Antibody variants against the phosphocarrier protein HPr

The target is the phosphocarrier protein HPr from Actinomycetes: MAQRRVTVESEVGLHARPAALFVEAAAKGGGEVTVAKGEGTPVSAKSILAVMGLDVRKGDEIVISADGEDAEELLGRLVEIANAG

The starting antibody Fv, numbered sequentially along each chain, is: VH: EVQLVQSGAEVKKPGESLKISCKGSGYNLAESFFGWVRQMPGKGLEWMGMIFLLDSSTYYSEKFKVQVTISADKSISTAYLQWSSLKASDTAMYYCARELVVNERGFHYWGQGTLVTVSS VL: DIVMTQTPLSLSVTPGQPASISCRSSQSLYNSFLDDRLHWYLQKPGQSPQLLIYEVSSRASGVPDRFSGSGSGTDFTLKISRVEAEDVGVYYCMQEGLKIDTFGQGTKVEIK

Predicted complex (target, then binder):
């Protein structure tokens, strides 16, 4: 299992189109992919409702975790999406 | 099967307000973007903005940002395009279109269009 | 803002002949997650637009295989291997951005 801790730089946070892109990328991961806001409870990054429910805003810290063979590459992509915008 | 049905044609005078609608039917409509597209007579397509029905997040083209308001009522799967004060230059066909959130991006579904005519 | 420029703006094609439409963006679409966000639409006379090609090269449901899309970076192409009478209309590319989408100015295709 690999992790990334990132401060969200997107002006809209993980909402609307950024959230959709994040979930789409996470859904292509072969293993479990989770995201948590700060020290909060992780939710599935493959669920748009769960990700939107975190209410991640610009400046919030998130922890992204991924399992599987391509976890490091996937985490890099997810961080890039979280920082886009 | 997803369908988008828009409100009927409008004939208005400059200065009047207007709100047109786009009602979607089908599965998973809350997890989609509804976009509005303008086509002036004899001209091309212009993306005006969109709304994500789940949380009402909106995005606007800079050109239209202060000219129109995009809103939605997710309980009836309906998006709206609204003017507070119409101008003659608002005469155009207005389309709504739906973009899926995940998989097969792009506007796969389009409404029939709403013709808005603004003249003295 | 990204500007999408289509060339040519108008095509007159003999039935059965190929056609090619170019779409060029003012900025690279290269991001690990945005590089495939280029779509093509056809508006037939008197009709609403319809999706033709999504994500650069994927054909929408019901679209014949004589239509193909390709490209990357700033340069994208729609090809019709053999133009038919039913292909008449205006073709638009559209870039799907992070926050805003942008149409090209359109390419009118006619049969001569």
């Amino acid at each position: 299992m690999a992790q990334r801790r990132v401060t969200v730089e997107s002006e809209v946070g993980l909402h609307a189109r950024p959230a959709a892109l994040f979930v789409e990328a996470a859904a292509k991961g072969g293993g479990e992919v989770t995201v948590a806001k700060g020290e909060g409870t992780p939710v599935s990054a493959k669920s748009i409702l769960a990700v939107m429910g975190l209410d991640v805003r610009k400046g919030d810290e998130i922890v992204i975790s991924a399992d599987g063979e391509d976890a490091e590459e996937l985490l890099g992509r997810l961080v890039e999406i979280a920082n886009a915008g | 099967e997803v369908q988008l049905v828009q409100s009927g044609a409008e004939v208005k005078k400059p200065g009047e307000s207007l709100k047109i609608s786009c009602k979607g039917s089908g599965y998973n409509l809350a997890e989609s973007f509804f976009g509005w597209v303008r086509q002036m007579p004899g001209k091309g397509l212009e993306w005006m903005g969109m709304i994500f029905l789940l949380d009402s997040s909106t995005y606007y083209s800079e050109k239209f940002k202060v000219q129109v308001t995009i809103s939605a009522d997710k309980s009836i799967s309906t998006a709206y395009l609204q003017w507070s004060s119409l101008k003659a230059s608002d005469t155009a066909m207005y389309y709504c279109a739906r973009e899926l959130v995940v998989n097969e991006r792009g506007f796969h579904y389009w409404g029939q269009g709403t013709l808005v005519t603004v003249s003295s | 803002d990204i500007v999408m420029t289509q060339t040519p703006l108008s095509l007159s094609v003999t039935p059965g002949q190929p056609a090619s439409i170019s779409c060029r963006s003012s900025q690279s679409l290269y991001n690990s997650f945005l590089d495939d966000r280029l779509h093509w639409y056809l508006q037939k006379p008197g009709q609403s637009p319809q999706l033709l090609i999504y994500e650069v090269s994927s054909r929408a449901s019901g679209v014949p295989d004589r239509f193909s899309g390709s490209g990357s970076g700033t340069d994208f192409t729609l090809k019709i291997s053999r133009v038919e009478a039913e292909d008449v209309g205006v073709y638009y590319c559209m870039q799907e951005g992070l926050k805003i989408d942008t149409f090209g100015q359109g390419t009118k295709v006619e049969i001569k």

All structures and changes in binding described here are computed predictions, not measurements.

Step 1. How does a variant with VH F52V, VL L98Y and VL D101K compare with the starting design in affinity?

Result: It is predicted to fall far short. In the starting design, VH F52 rests against target A16 and M52, VL L98 touches target A84, and VL D101 forms a salt bridge with target R17. The variant cannot be placed reliably, so its contacts are unknown. Lysine may repel target R17, and valine offers less packing surface than phenylalanine. The starting design remains the running best.

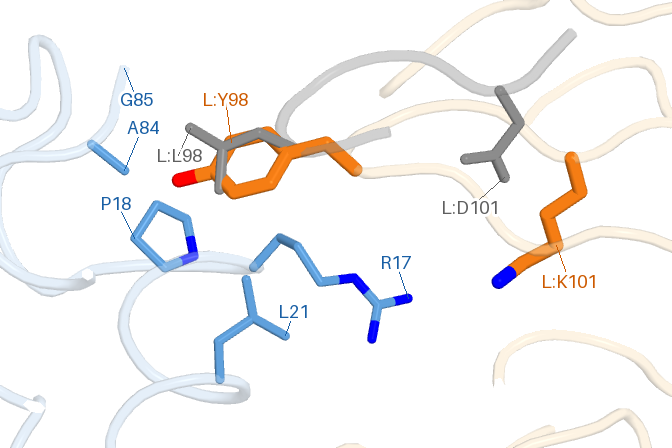
VL L98Y and D101K near target R17, L21 and A84, with old side chains gray, new ones orange and target residues blue. Throughout, dashed lines are the polar contacts of just the one model drawn; some don't hold up in repeat predictions, and the text doesn't count them.

Step 2. How would VH Y59V, VL R37N and VL G97F change the interaction?

Result: They are expected to weaken it and are dropped. Beforehand, VH Y59 lies against target A16, VL R37 pairs with target E24, and the backbone of VL G97 hydrogen-bonds to target R17. No dependable structure emerges, but lost packing, a lost salt bridge or crowding near target R17 could each contribute.

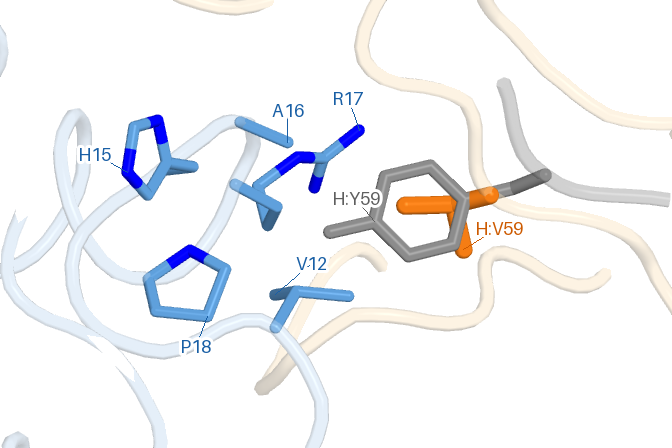
VH Y59V beside target H15, A16, R17 and P18.

Step 3. Could VH F52I, VL R37K and VL D101Y give the binder a tighter hold?

Result: Yes, the predicted hold is tighter, and this becomes the running best. VL Y101 replaces the aspartate's salt bridge to target R17 with a hydrogen bond and packing, which suits arginine's flat, polar end. VL K37 keeps the salt bridge to target E24, though near the like charges of target K28 and R77. VH I52 retains target A16 but loses M52. Elsewhere, VH Y59 gains a hydrogen bond to the backbone of target R17, while VH E99 loses its salt bridge to that residue. No single change can take the credit.

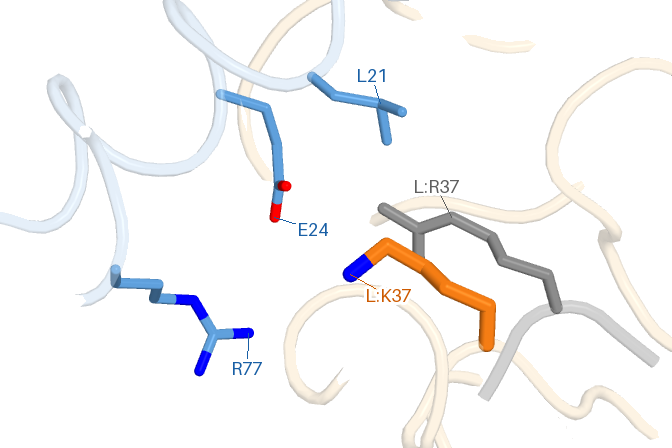
VL R37K with target L21, E24 and R77.

Step 4. Do VL G97N and VL Y101R improve binding?

Result: No, predicted binding is much worse, and neither is kept. In the running best, the VL G97 backbone and VL Y101 both hydrogen-bond to target R17. The new arrangement is uncertain, but an arginine would plausibly repel the target's own, and asparagine may not fit where glycine does.

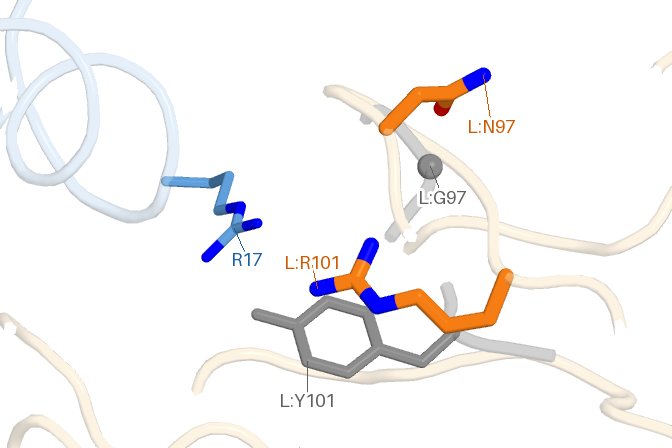
VL Y101R and G97N around target R17.

Step 5. What is the verdict on VH N103F with VH H108Q?

Result: Beneficial in the prediction, so both are carried forward. In CDR-H3, VH N103 only grazes target E24 and A27, whereas the phenylalanine lies against target E24, A27 and K28 and makes a backbone hydrogen bond to E24. Neighbouring VH E104 gains a salt bridge to target R17. VH position 108 has no lasting target contact before or after. Better coverage of the target helix is a plausible explanation, although the changes are not tested separately.

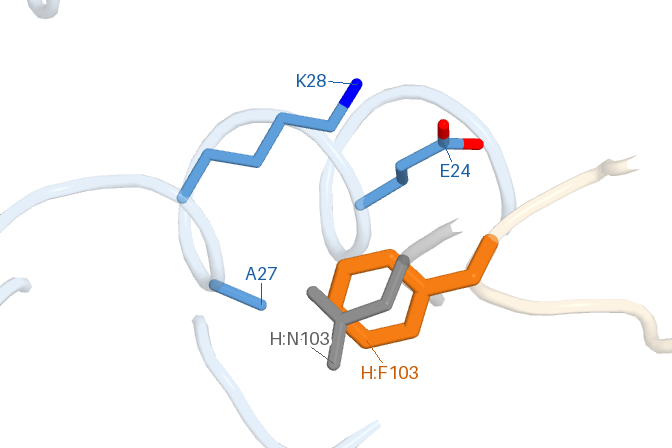
VH N103F beside target E24, A27 and K28.

Step 6. How does the variant with VH E31F and VH D55T compare with the running best?

Result: Its computed affinity is far lower, and it is set aside. VH E31 leans on target I48, and VH D55 hydrogen-bonds to the backbone of target A16. The variant has no trustworthy placement. Threonine may miss that hydrogen bond, or phenylalanine may be too bulky even beside a hydrophobic residue.

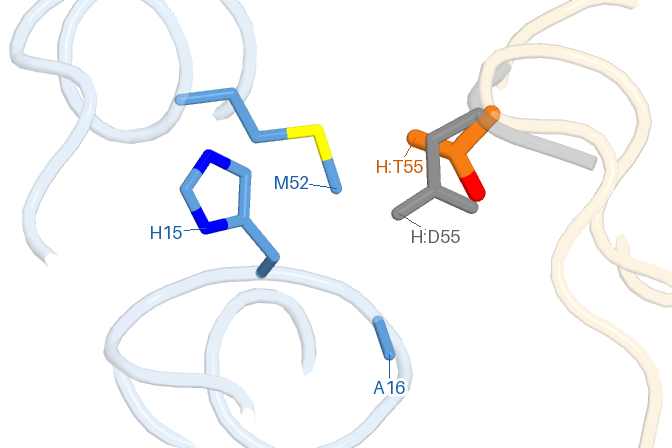
VH D55T, laid onto the earlier design's pose, near target H15, A16 and M52.

Step 7. How would VH E31F, VH V101I and VL Y30N affect the interaction?

Result: They are predicted to weaken it greatly, so the running best stands. There, VH E31 touches target I48, VH V101 sits against target A20 and I48, and VL Y30 brushes target E80. Enlarging both VH side chains could crowd target I48, though the modelled complex is too uncertain to show it.

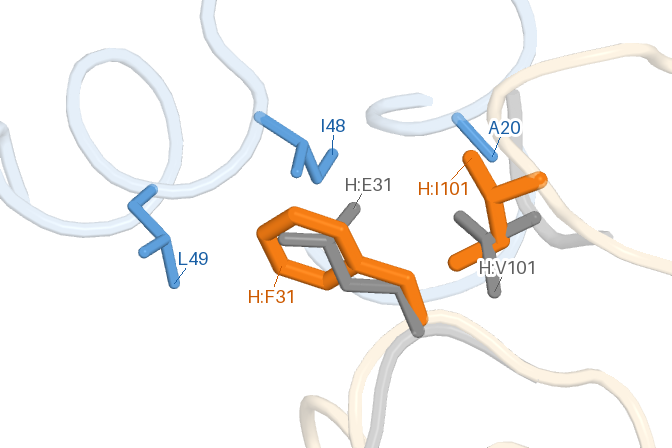
VH V101I and E31F, overlaid on the earlier pose, with target A20, I48 and L49.

Step 8. Could VL F33L tighten the binder's hold?

Result: No, the modelled hold is looser, and phenylalanine stays. VL F33 in CDR-L1 spreads across target L21, E80, I81 and A84. Leucine loses target L21 and only skims the rest. Since this change stands alone, it suggests that a hydrophobic side chain here also needs the ring's breadth and reach.

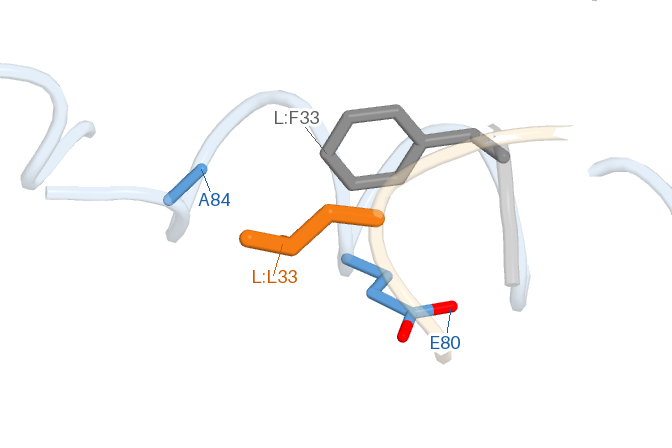
VL F33L near target E80 and A84, with the old binder laid onto the new pose.

Step 9. Do VH V101I, VL S32K and VL L34Y improve binding?

Result: No, they make computed binding far worse and are discarded. Before the changes, VH V101 contacts target A20 and I48, VL S32 hydrogen-bonds to target E80, and VL L34 rests on target L21. The new contacts cannot be assigned. Lysine might seem a good partner for target E80, but every replacement is larger and may disturb a close fit.

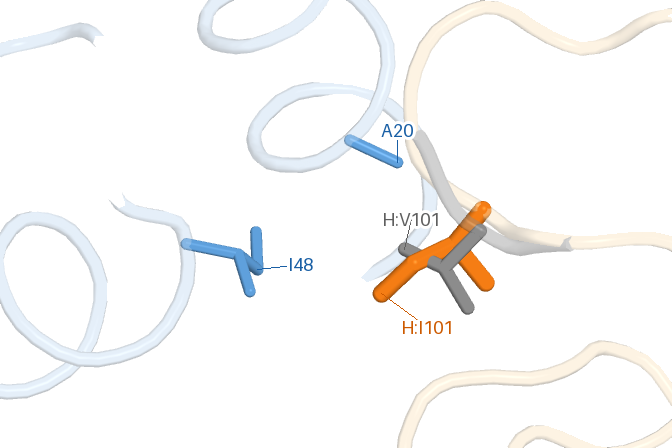
VH V101I, placed on the earlier pose, beside target A20 and I48.

Step 10. What is the verdict on VH Y59L, VH E104Y and VL Y30N?

Result: Strongly detrimental to predicted binding, and none is kept. VH Y59 lies against target A16 and R17 and hydrogen-bonds to the latter's backbone. VH E104 forms a salt bridge with target R17, and VL Y30 has glancing contact with target E80. The variant's geometry is unresolved, but removing a hydroxyl and a negative charge could deprive target R17 of polar partners.

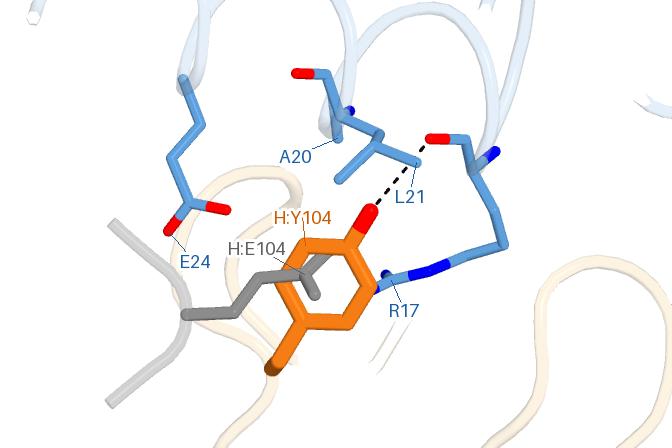
VH E104Y with target R17, A20, L21 and E24.

Step 11. How does the VH I52F variant compare with the running best in affinity?

Result: It is predicted to outperform it and becomes the new running best. Isoleucine reaches only target A16, while the restored phenylalanine in CDR-H2 also reaches target I48 and M52. The ring probably fills this hydrophobic patch better, which suggests that step 3 gains despite VH F52I. Other contacts shift too: VH E31 picks up target L49, VH V101 trades target I48 for V23, and VH F103 loses its packing against target A27 and K28.

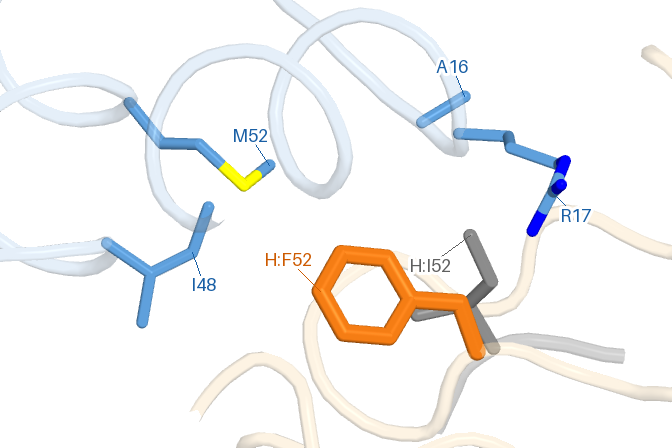
VH I52F among target A16, R17, I48 and M52.

Step 12. How would VH Y59R and VL S32R change the interaction?

Result: They are expected to weaken it sharply and are not adopted. VH Y59 packs against target R17 and bonds to its backbone, while VL S32 hydrogen-bonds to target E80. No reliable binding mode appears. Arginine at VH 59 may repel target R17, and at VL 32 it may, like lysine, be too long.

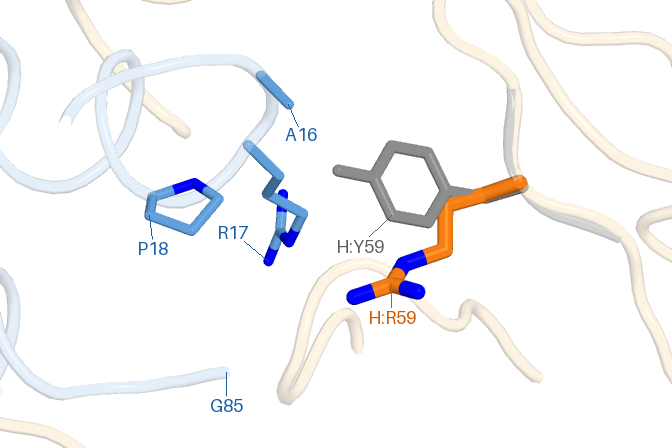
VH Y59R, superposed on the earlier pose, near target A16, R17, P18 and G85.

Step 13. Could VH R105S, VL L98S and VL Y101H give a tighter hold?

Result: No, the predicted hold is looser, and the running best is unchanged. Serine at VH 105 gives up the salt bridge to target E24 and hardly reaches it. VL S98 keeps the backbone hydrogen bond to target R17 but loses leucine's contact with target A84. VL H101 only brushes target R17, where tyrosine both packs and hydrogen-bonds. Any of these losses could matter.

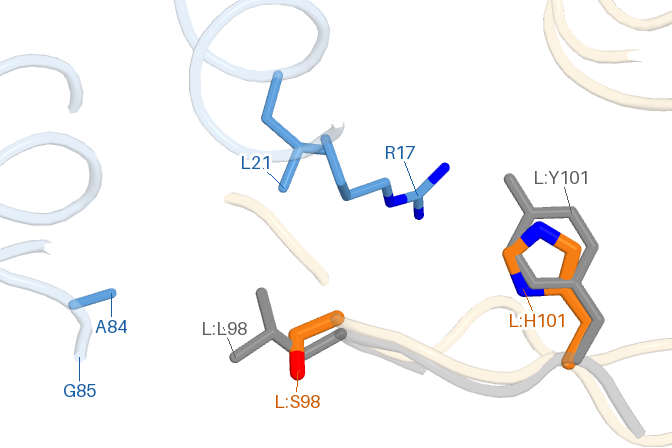
VL L98S and Y101H with target R17, L21, A84 and G85.

Step 14. Does VL L34G improve binding?

Result: No, modelled binding is far worse, so leucine stays. VL L34 now touches target R17 and L21 only lightly, and glycine makes no steady contact. That small loss hardly explains so large an effect. However, VL F33 also stops packing against target R77 and E80, as does VH R105 against target E24. Leucine may brace CDR-L1 in a way that flexible glycine cannot.

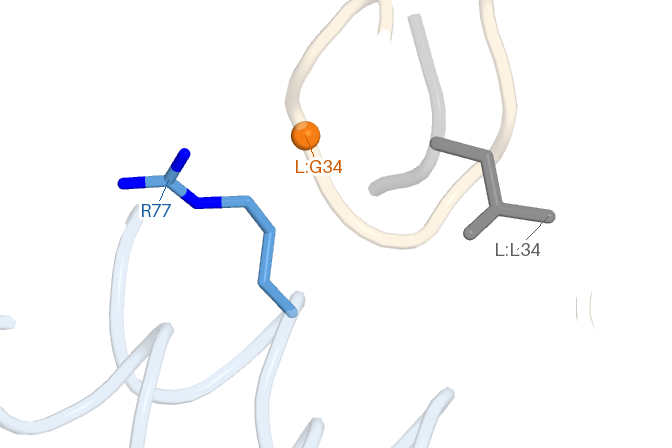
VL L34G and target R77, with the old binder laid onto the new pose.

Step 15. What is the verdict on VH L54Q with VL G97E?

Result: Highly detrimental by prediction, and both are dropped. VH L54 covers target I48, L49 and M52, and VL G97 bonds to target R17 through its backbone. The variant cannot be positioned with confidence. Polar glutamine probably suits the hydrophobic patch poorly, and glutamate may lack room despite its complementary charge.

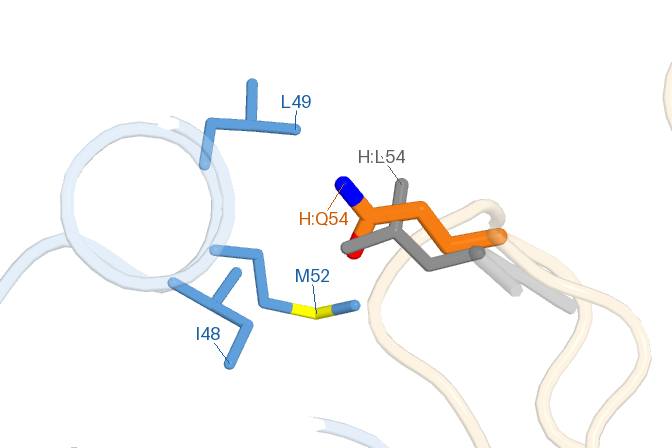
VH L54Q, laid onto the earlier pose, beside target I48, L49 and M52.

The best design overall comes from step 11 and is predicted to bind far better than the start, with a confidently modelled interface. It carries VH N103F, VH H108Q, VL R37K and VL D101Y, with VH F52 restored.

Its sequence is: VH: EVQLVQSGAEVKKPGESLKISCKGSGYNLAESFFGWVRQMPGKGLEWMGMIFLLDSSTYYSEKFKVQVTISADKSISTAYLQWSSLKASDTAMYYCARELVVFERGFQYWGQGTLVTVSS VL: DIVMTQTPLSLSVTPGQPASISCRSSQSLYNSFLDDKLHWYLQKPGQSPQLLIYEVSSRASGVPDRFSGSGSGTDFTLKISRVEAEDVGVYYCMQEGLKIYTFGQGTKVEIK

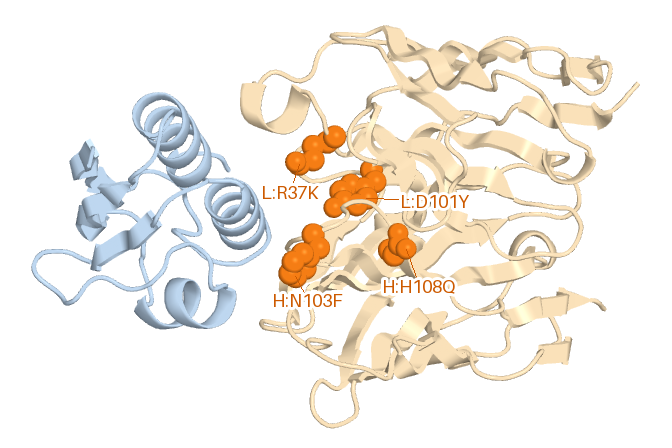
The whole final complex, with the target pale blue, the binder pale orange and side chains that differ from the start as orange spheres.

The predictions favor a binder that surrounds target R17, using tyrosines at VH 59 and VL 101, an acid at VL 96, and backbone hydrogen bonds from VL G97 and L98. They favor hydrophobic cover for target A16, I48, L49 and M52, supplied by VH F52 and L54, and a broad ring at VL 33 against target L21, E80 and I81. Target E24 pairs with positive side chains at VH 105 and VL 37.

The firmest evidence, from single changes, supports phenylalanine at VH 52 and VL 33 and leucine at VL 34. Combined changes suggest, less certainly, avoiding positive charges at VH 59 and VL 101, replacements for VL G97, and extra bulk at VH 31, VH 101 and VL 32.